# Nanobody variants against a Shewanella DUF4406 protein

The target is a DUF4406 domain-containing protein from Shewanella.

Target sequence: MITTYIAGPISGNVEANKQAFFKAAEQLAETGRVVLHSAGLPFGLTEPQYMDICYAMIRACNEIVMLPGWRRSAGATAEYYYAKKIGIKIVFVPTGIDIERGMSLVS

Starting nanobody, numbered sequentially rather than by an antibody scheme: EVQLVESGGGLVQPGGSLRLSCAASGFTFSLYFMSWVRQAPGKGLEWVATILEDGSYADYVDSVQGRFTISRDNAKKSLYLQMNSLRAEDTAVYYCARDVPSDDPDGLSIDKRGQGTLVTVSS

The predicted pose of the binder on its target:
Amino acid sequence: MITTYIAGPISGNVEANKQAFFKAAEQLAETGRVVLHSAGLPFGLTEPQYMDICYAMIRACNEIVMLPGWRRSAGATAEYYYAKKIGIKIVFVPTGIDIERGMSLVS
Amino acid sequence: EVQLVESGGGLVQPGGSLRLSCAASGFTFSLYFMSWVRQAPGKGLEWVATILEDGSYADYVDSVQGRFTISRDNAKKSLYLQMNSLRAEDTAVYYCARDVPSDDPDGLSIDKRGQGTLVTVSS
């Protein structure tokens, strides 16, 4: 069973960024993956609280998918290094192609 | 002191190839993502490509995808850009850049760059 955490930017254009998470989650779920991500977490937590929750989700997964733009997110970059350190599989979605096509390239 | 020194630029005809090099010193090269950025005459800086700290993944702007290849040699503290099938619109000063995390969605996420090397693609 593949369990996948989705990492990527949320701040900035929040609505568009959250839709990128939802679209990627839908596509990954269609492949039989169990998918976790933070786009639905409520506002009002502190950064340490968000990161603690997100790291717990990463530890619950055996795969992390890095959405386009993740390098311009300090949170997603931290999650990349965390995933690398704990040894889960890291998959990158190339910039400039849509999520649907990018997901088909990552298996 | 952080230093990035680019080389390998020159004049080339459309369809030609060039290989750019960057020598890094003054920091732990293998801990940083590295990028190439370029500046065409009269334009701002444009991101070209980024490679992760261990070389395991690289990403490119659409206009160079399939033509350019970024690579690194951590033992030699060197960054490279192989440029094939060059076009007139690739004419620019190319900069080797140290990439750092940022929460600025409009920024280039770089904190240091070299002085650049000129690439001219012209008949």
């Amino acid at each position: 069973m593949i369990t996948t955490y989705i990492a990527g930017p949320i701040s900035g254009n929040v609505e568009a960024n959250k839709q990128a998470f939802f679209k990627a989650a839908e596509q990954l779920a269609e492949t039989g993956r169990v998918v976790l991500h933070s786009a639905g977490l409520p506002f009002g937590l502190t950064e340490p609280q968000y990161m603690d929750i997100c790291y717990a989700m990463i530890r619950a997964c055996n795969e992390i998918v890095m959405l386009p733009g993740w390098r311009r997110s300090a949170g997603a970059t931290a999650e990349y290094y965390y995933a690398k350190k704990i040894g889960i599989k890291i998959v990158f979605v190339p910039t400039g192609i849509d999520i649907e096509r990018g997901m088909s390239l990552v298996s | 002191e952080v230093q990035l020194v680019e080389s390998g630029g020159g004049l080339v005809q459309p369809g030609g190839s060039l290989r750019l090099s960057c020598a890094a010193s003054g920091f732990t090269f293998s801990l940083y993502f590295m990028s190439w950025v370029r500046q065409a005459p009269g334009k701002g800086l444009e991101w070209v490509a980024t490679i992760l700290e261990d070389g395991s993944y690289a990403d490119y702007v659409d206009s160079v995808q399939g033509r350019f290849t970024i690579s690194r040699d951590n033992a030699k503290k060197s960054l490279y850009l192989q440029m094939n099938s060059l076009r007139a619109e690739d004419t620019a000063v190319y900069y080797c850049a140290r990439d750092v995390p940022s929460d600025d969605p409009d920024g280039l996420s770089i904190d240091k760059r070299g002085q650049g090397t000129l690439v001219t693609v012209s008949s």

All structures and binding effects described here come from computation, and none is an experimental measurement.

## Glutamate in place of Asp99

Glutamate in place of the binder's Asp99, in CDR3, is predicted to improve binding. Either acid forms a salt bridge with target Arg71, and the longer side chain may reach it more comfortably. Elsewhere, binder Asp103 settles against target Ala74, while binder Thr50 loses its hydrogen bond to Arg71. This variant becomes the working design.

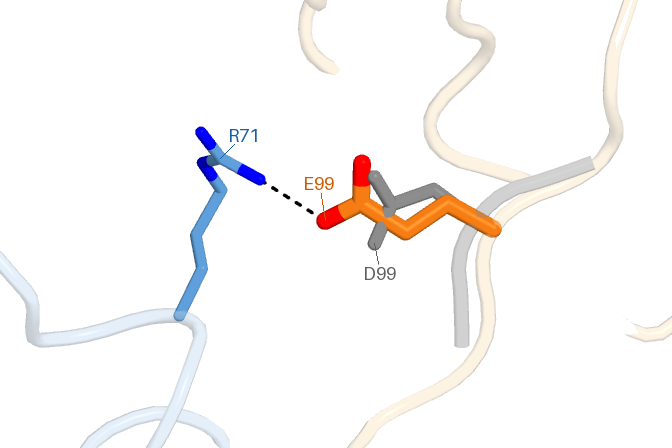
Glutamate in place of Asp99 beside target Arg71, with the old side chain in gray, the new one in orange and the target in blue. Each close-up shows one of several predicted models, with close polar atoms joined by dashes; the description keeps to bonds found in a majority of the models.

## Valine in place of Leu52

With valine in place of Leu52, in CDR2, the variant performs far worse than the working design in the predictions. Leucine rests against target Trp70, Tyr80 and Phe92, whereas the shorter valine reaches only Trp70 and probably leaves this aromatic patch underfilled. Binder Asp59 also gives up its contacts with target Thr95 for a salt bridge to Arg71. Leu52 stays.

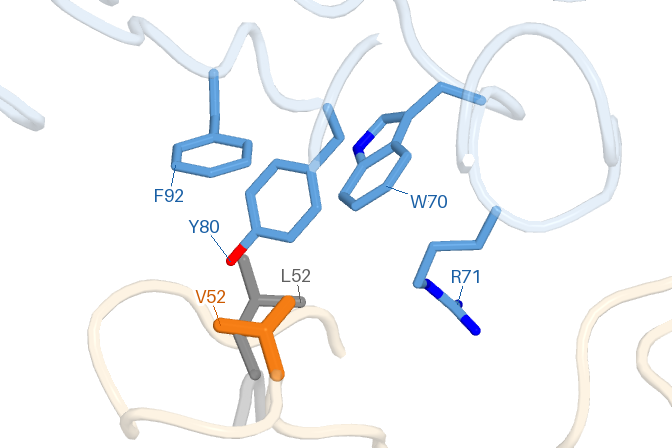
Valine in place of Leu52, with target Trp70, Arg71, Tyr80 and Phe92.

## Serine in place of Pro101

Following the substitution of serine for Pro101, in CDR3, the modelled complex is about equally stable. Both residues lie against target Thr77, so that contact does not seem to need the proline ring. Binder Asp103 loses its packing against target Ala74 at no evident cost. The working design keeps proline.

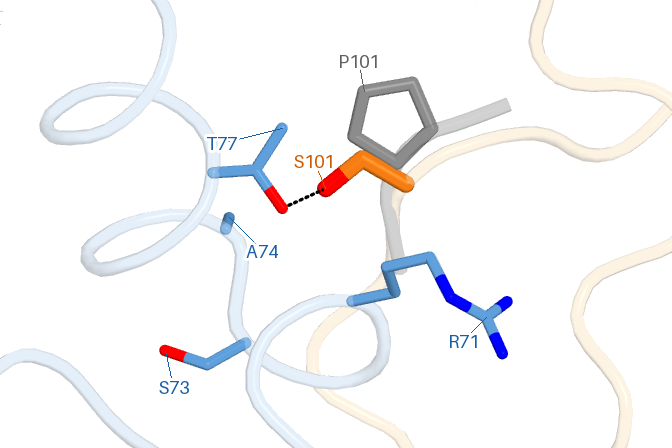
Serine in place of Pro101, with target Arg71, Ser73, Ala74 and Thr77.

## Glutamine in place of Ser102

Glutamine in place of Ser102, also in CDR3, is expected to make little difference to binding. The serine's backbone hydrogen-bonds to the backbone of target Ser73 and Ala74, while glutamine only grazes target Arg71, Arg72 and Ser73. The contacts do not explain why losing those bonds costs so little. Ser102 is retained.

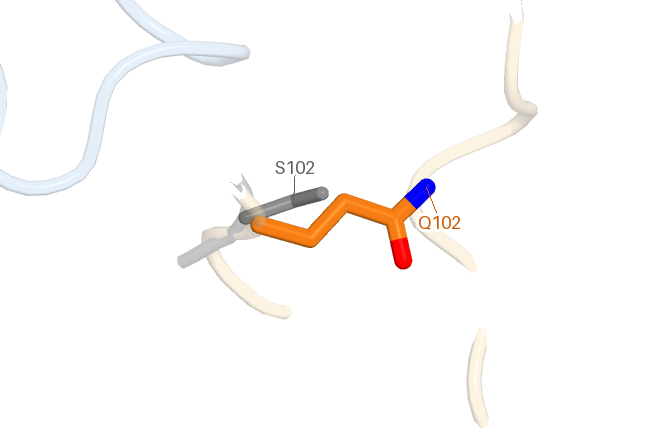
Glutamine in place of Ser102, with no target residue near enough to be drawn.

## Tryptophan in place of Leu52

The variant with tryptophan in place of Leu52 is predicted to perform far worse than the working design. It cannot be placed reliably on the target, so its contacts are unknown. The indole is plausibly too bulky for the space that leucine occupies among target Trp70, Tyr80 and Phe92. Together with the valine result, this suggests a narrow size preference, and leucine remains.

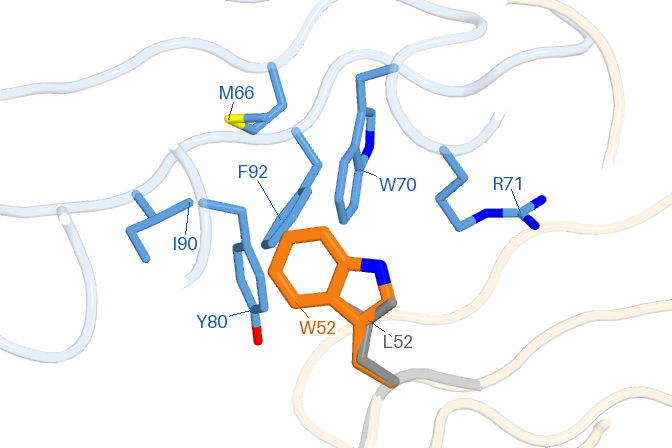
Tryptophan in place of Leu52, laid onto the earlier design's pose, with target residues including Trp70, Tyr80 and Phe92.

## Glutamate in place of Asp54

With glutamate in place of Asp54, in CDR2, the computed complex is much less stable. The salt bridge to target Lys84 persists, and binder Thr50 even regains its hydrogen bond to target Arg71, so the contacts do not account for the drop. The longer acid may fit the loop poorly despite carrying the same charge. Asp54 stays.

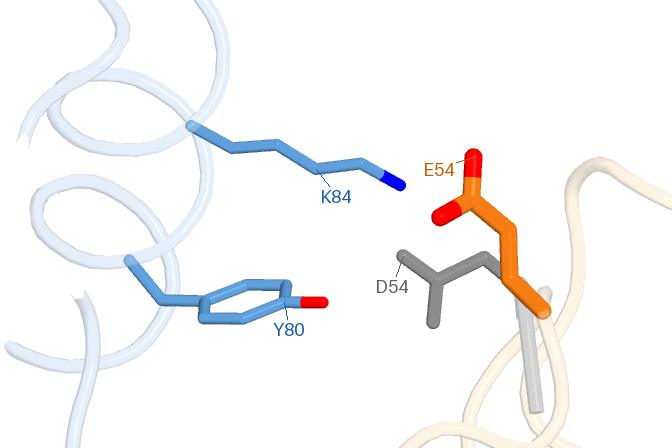
Glutamate in place of Asp54, with target Tyr80 and Lys84.

## Tryptophan in place of Asp104, aspartate in place of Pro105

Tryptophan in place of Asp104 and aspartate in place of Pro105, both in CDR3, are together predicted to impair binding. Position 104 only brushes target Arg72 before and after. Position 105 loses its backbone hydrogen bond to Arg72, with the aspartate making only faint contact with target Pro9, Ser11, Gly12 and Arg72. Binder Asp103 also stops packing against target Ala74. Neither substitution can be blamed alone, and neither is kept.

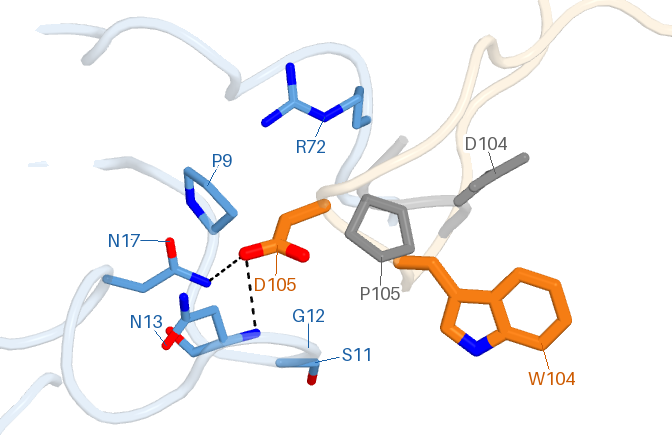
Tryptophan in place of Asp104 and aspartate in place of Pro105, with target residues including Pro9, Ser11, Gly12 and Arg72.

## Methionine in place of Asp104, aspartate in place of Gly107

The variant with methionine in place of Asp104 and aspartate in place of Gly107 performs on par with the working design in the predictions. Within CDR3, position 104 stays at the fringe of target Arg72, while position 107 goes from a glancing contact to a backbone hydrogen bond with that arginine. The bond may add little, or the substitutions may offset each other. The pair is not carried forward.

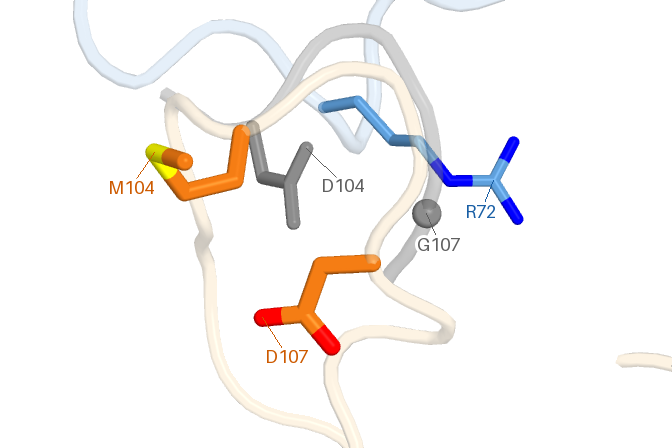
Methionine in place of Asp104 and aspartate in place of Gly107, with target Arg72.

## Tryptophan in place of Thr50

Following the substitution of tryptophan for Thr50, in CDR2, the complex is predicted to be less stable. Threonine sits against target Arg71, and tryptophan extends that contact to Trp70. The large ring may crowd a surface that binder Phe33 and Leu52 already cover, outweighing the extra contact. Thr50 is retained.

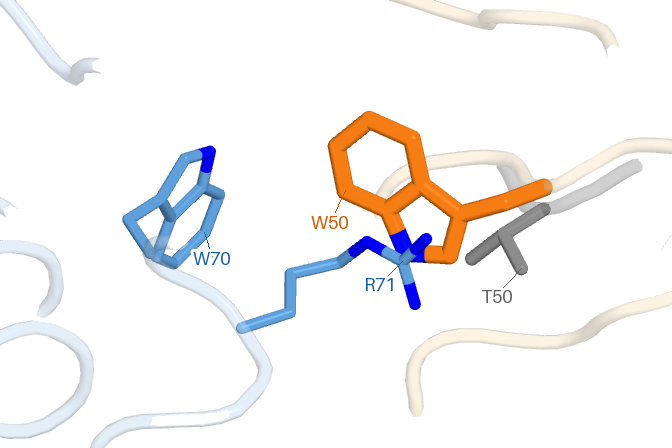
Tryptophan in place of Thr50, with target Trp70 and Arg71.

## Aspartate in place of Leu31, phenylalanine in place of Tyr57

Aspartate in place of Leu31, in CDR1, and phenylalanine in place of Tyr57, in CDR2, are together expected to improve binding. Position 31 only skims target Tyr81 with either side chain. Phe57, which lacks the tyrosine hydroxyl, keeps the contact with target Phe92 and adds the nonpolar ring of Pro94. Binder Thr50 also recovers its hydrogen bond to target Arg71. This variant does not show which substitution is responsible, and both enter the working design.

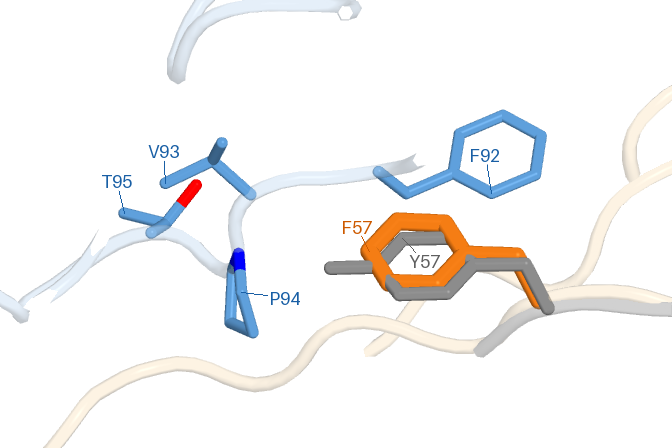
Phenylalanine in place of Tyr57, with target Phe92, Val93, Pro94 and Thr95.

## Tryptophan in place of Leu52, alongside Asp31 and Phe57

On this updated background, the variant with tryptophan in place of Leu52 is computed to perform far worse than the working design. Leucine still nestles among target Trp70, Tyr80 and Phe92, while tryptophan again yields no dependable arrangement of the complex. The substitutions at binder positions 31 and 57 apparently make no room for it, and Leu52 stays.

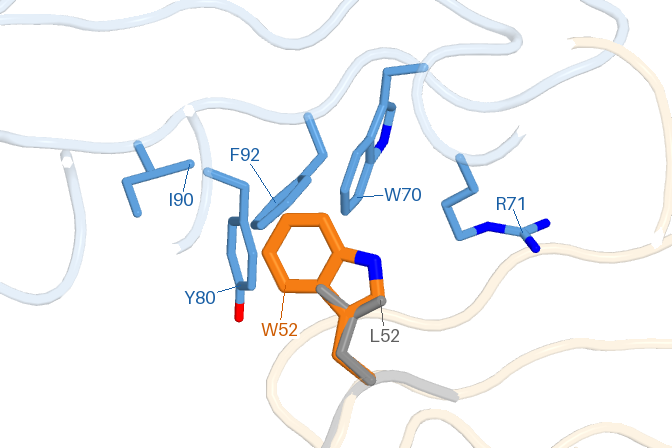
Tryptophan in place of Leu52, overlaid on the earlier design's pose, with target Trp70, Arg71, Tyr80, Ile90 and Phe92.

## Arginine in place of Pro101

With arginine in place of Pro101, the modelled complex is less stable. Arginine keeps the contact with target Thr77 and adds Ala74. However, binder Ser102 loses its backbone hydrogen bonds to target Ser73 and Ala74, and binder Thr50 loses its bond to target Arg71.

The Gln102 variant sheds the same backbone bonds with little effect, so their loss is unlikely to be the whole explanation. Since serine is tolerated at 101, the trouble may be bulk, or positive charge near target Arg71 and Arg72. Proline is kept.

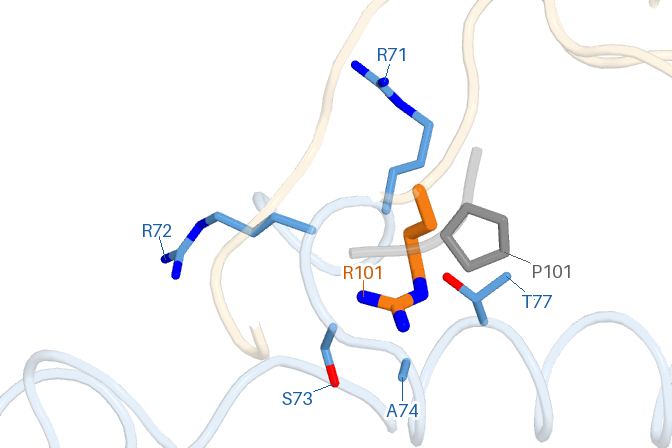
Arginine in place of Pro101, with target Arg71, Arg72, Ser73, Ala74 and Thr77.

## Tyrosine in place of Phe33

Tyrosine in place of Phe33, in CDR1, is predicted to impair binding severely. Phenylalanine fits against target Trp70, Arg71, Tyr80 and Tyr81. Tyrosine retains Trp70 and Arg71 and hydrogen-bonds to Tyr81, but no longer packs against either target tyrosine. Binder Ser102 also trades its backbone bond with target Ala74 for one with Arg71. The hydroxyl probably pushes the ring out of a snug aromatic site, at a cost the new bond cannot repay. Phe33 remains.

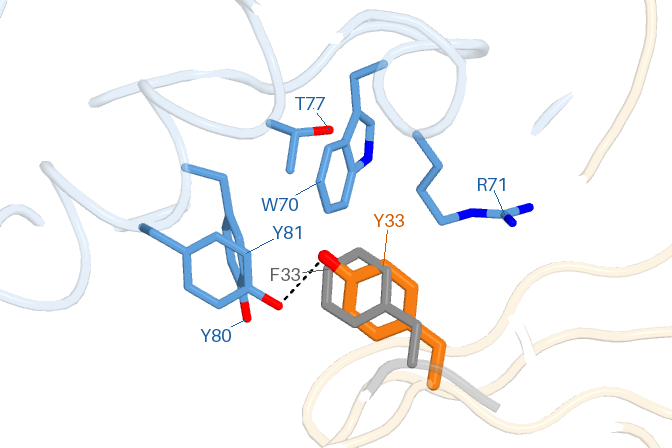
Tyrosine in place of Phe33, with target Trp70, Arg71, Thr77, Tyr80 and Tyr81.

## Serine in place of Asp59

The variant with serine in place of Asp59, in CDR2, fares far worse than the working design in the predictions. Aspartate lies against target Pro94 and Thr95 and hydrogen-bonds to both the backbone and the side chain of Thr95. With serine, the binder's position on the target becomes uncertain. A short, neutral side chain probably cannot reproduce the carboxylate's hold on this loop, and Asp59 stays.

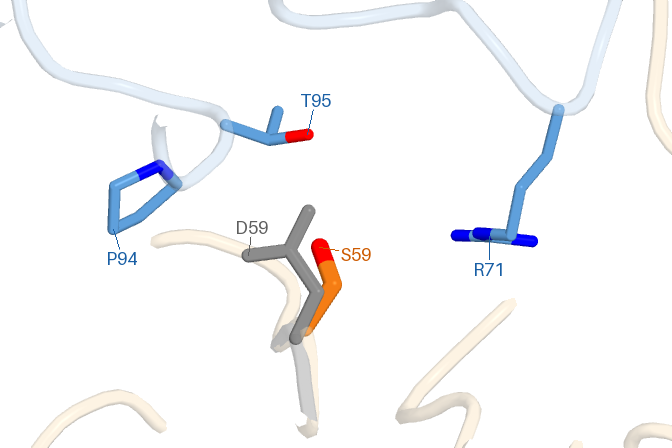
Serine in place of Asp59, laid onto the earlier design's pose, with target Arg71, Pro94 and Thr95.

## Glycine in place of Ser109

Following the substitution of glycine for Ser109, in CDR3, the complex is predicted to be more stable. Serine has no lasting contact with the target and glycine only grazes target Arg72, so the effect looks indirect. Binder Glu99 now lies against Arg72 and forms a salt bridge with it, and the backbone of binder Val100 hydrogen-bonds to the same arginine. Binder Pro105 lets go of target Gly12 and Arg72. Glycine's backbone freedom may allow the loop to rearrange around the arginine. Gly109 joins the working design.

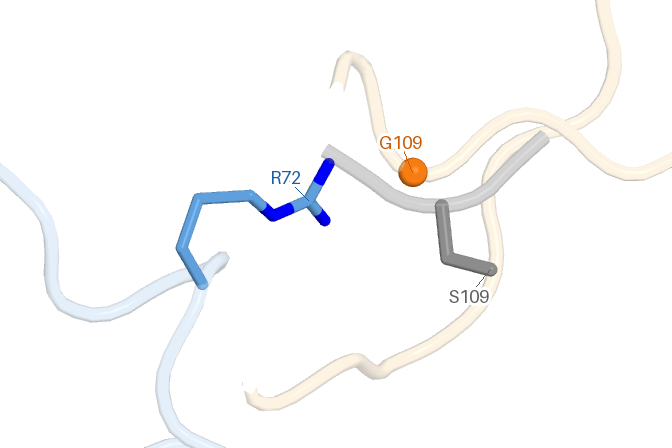
Glycine in place of Ser109, with target Arg72.

## Tyrosine in place of Phe57

Tyrosine in place of Phe57, which restores the starting residue, is expected to leave binding essentially unchanged. The ring stays against target Phe92 and loses Pro94, so the Pro94 contact seems to matter little on this background. That cautions against crediting Phe57 for the earlier paired gain, although Asp31 is never tested alone. The working design keeps Phe57.

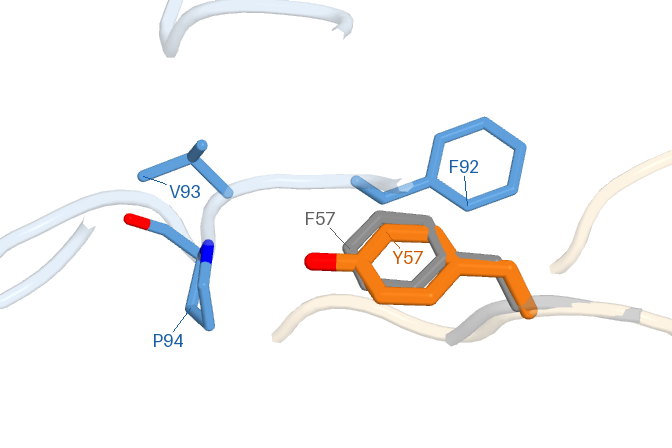
Tyrosine in place of Phe57, with target Phe92, Val93 and Pro94.

## The design with Asp31, Phe57, Glu99 and Gly109

The best design overall has aspartate in place of Leu31, phenylalanine in place of Tyr57, glutamate in place of Asp99 and glycine in place of Ser109. It is predicted to bind far better than the starting nanobody, and its interface is modelled with confidence.

Final sequence: EVQLVESGGGLVQPGGSLRLSCAASGFTFSDYFMSWVRQAPGKGLEWVATILEDGSFADYVDSVQGRFTISRDNAKKSLYLQMNSLRAEDTAVYYCAREVPSDDPDGLGIDKRGQGTLVTVSS

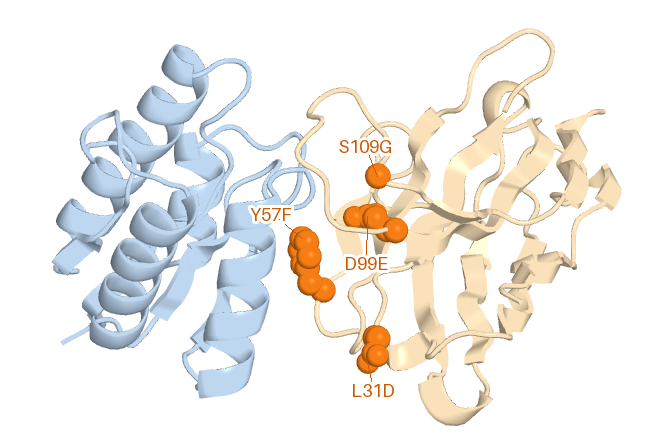
The whole final complex, with the target in pale blue, the binder in pale orange and the side chains that differ from the start as orange spheres.

## What this target wants from a binder

The predictions favor closely fitted nonpolar side chains against the target's aromatic surface of Trp70, Tyr80, Tyr81 and Phe92. On the binder, that means phenylalanine at 33 and leucine at 52, with a compact threonine at 50 beside target Arg71. Position 57 accepts either phenylalanine or tyrosine against target Phe92.

Around this core they favor acids, and length matters as well as charge. Binder Glu53 and Asp54 pair with target Lys84, binder Asp59 holds target Thr95, and binder Glu99 engages target Arg71 and Arg72. CDR3 adds backbone hydrogen bonds along target Arg72 to Ala74, with glycine preferred at binder position 109 and proline or serine acceptable at 101.

The substitutions to avoid most, by these predictions, are tyrosine at 33, valine or tryptophan at 52, glutamate at 54 and serine at 59. Tryptophan at 50, arginine at 101 and the pairing of Trp104 with Asp105 are also disfavored. On this surface, an added contact seems to be worth less than preserving the fit of the aromatic core and the acids around it.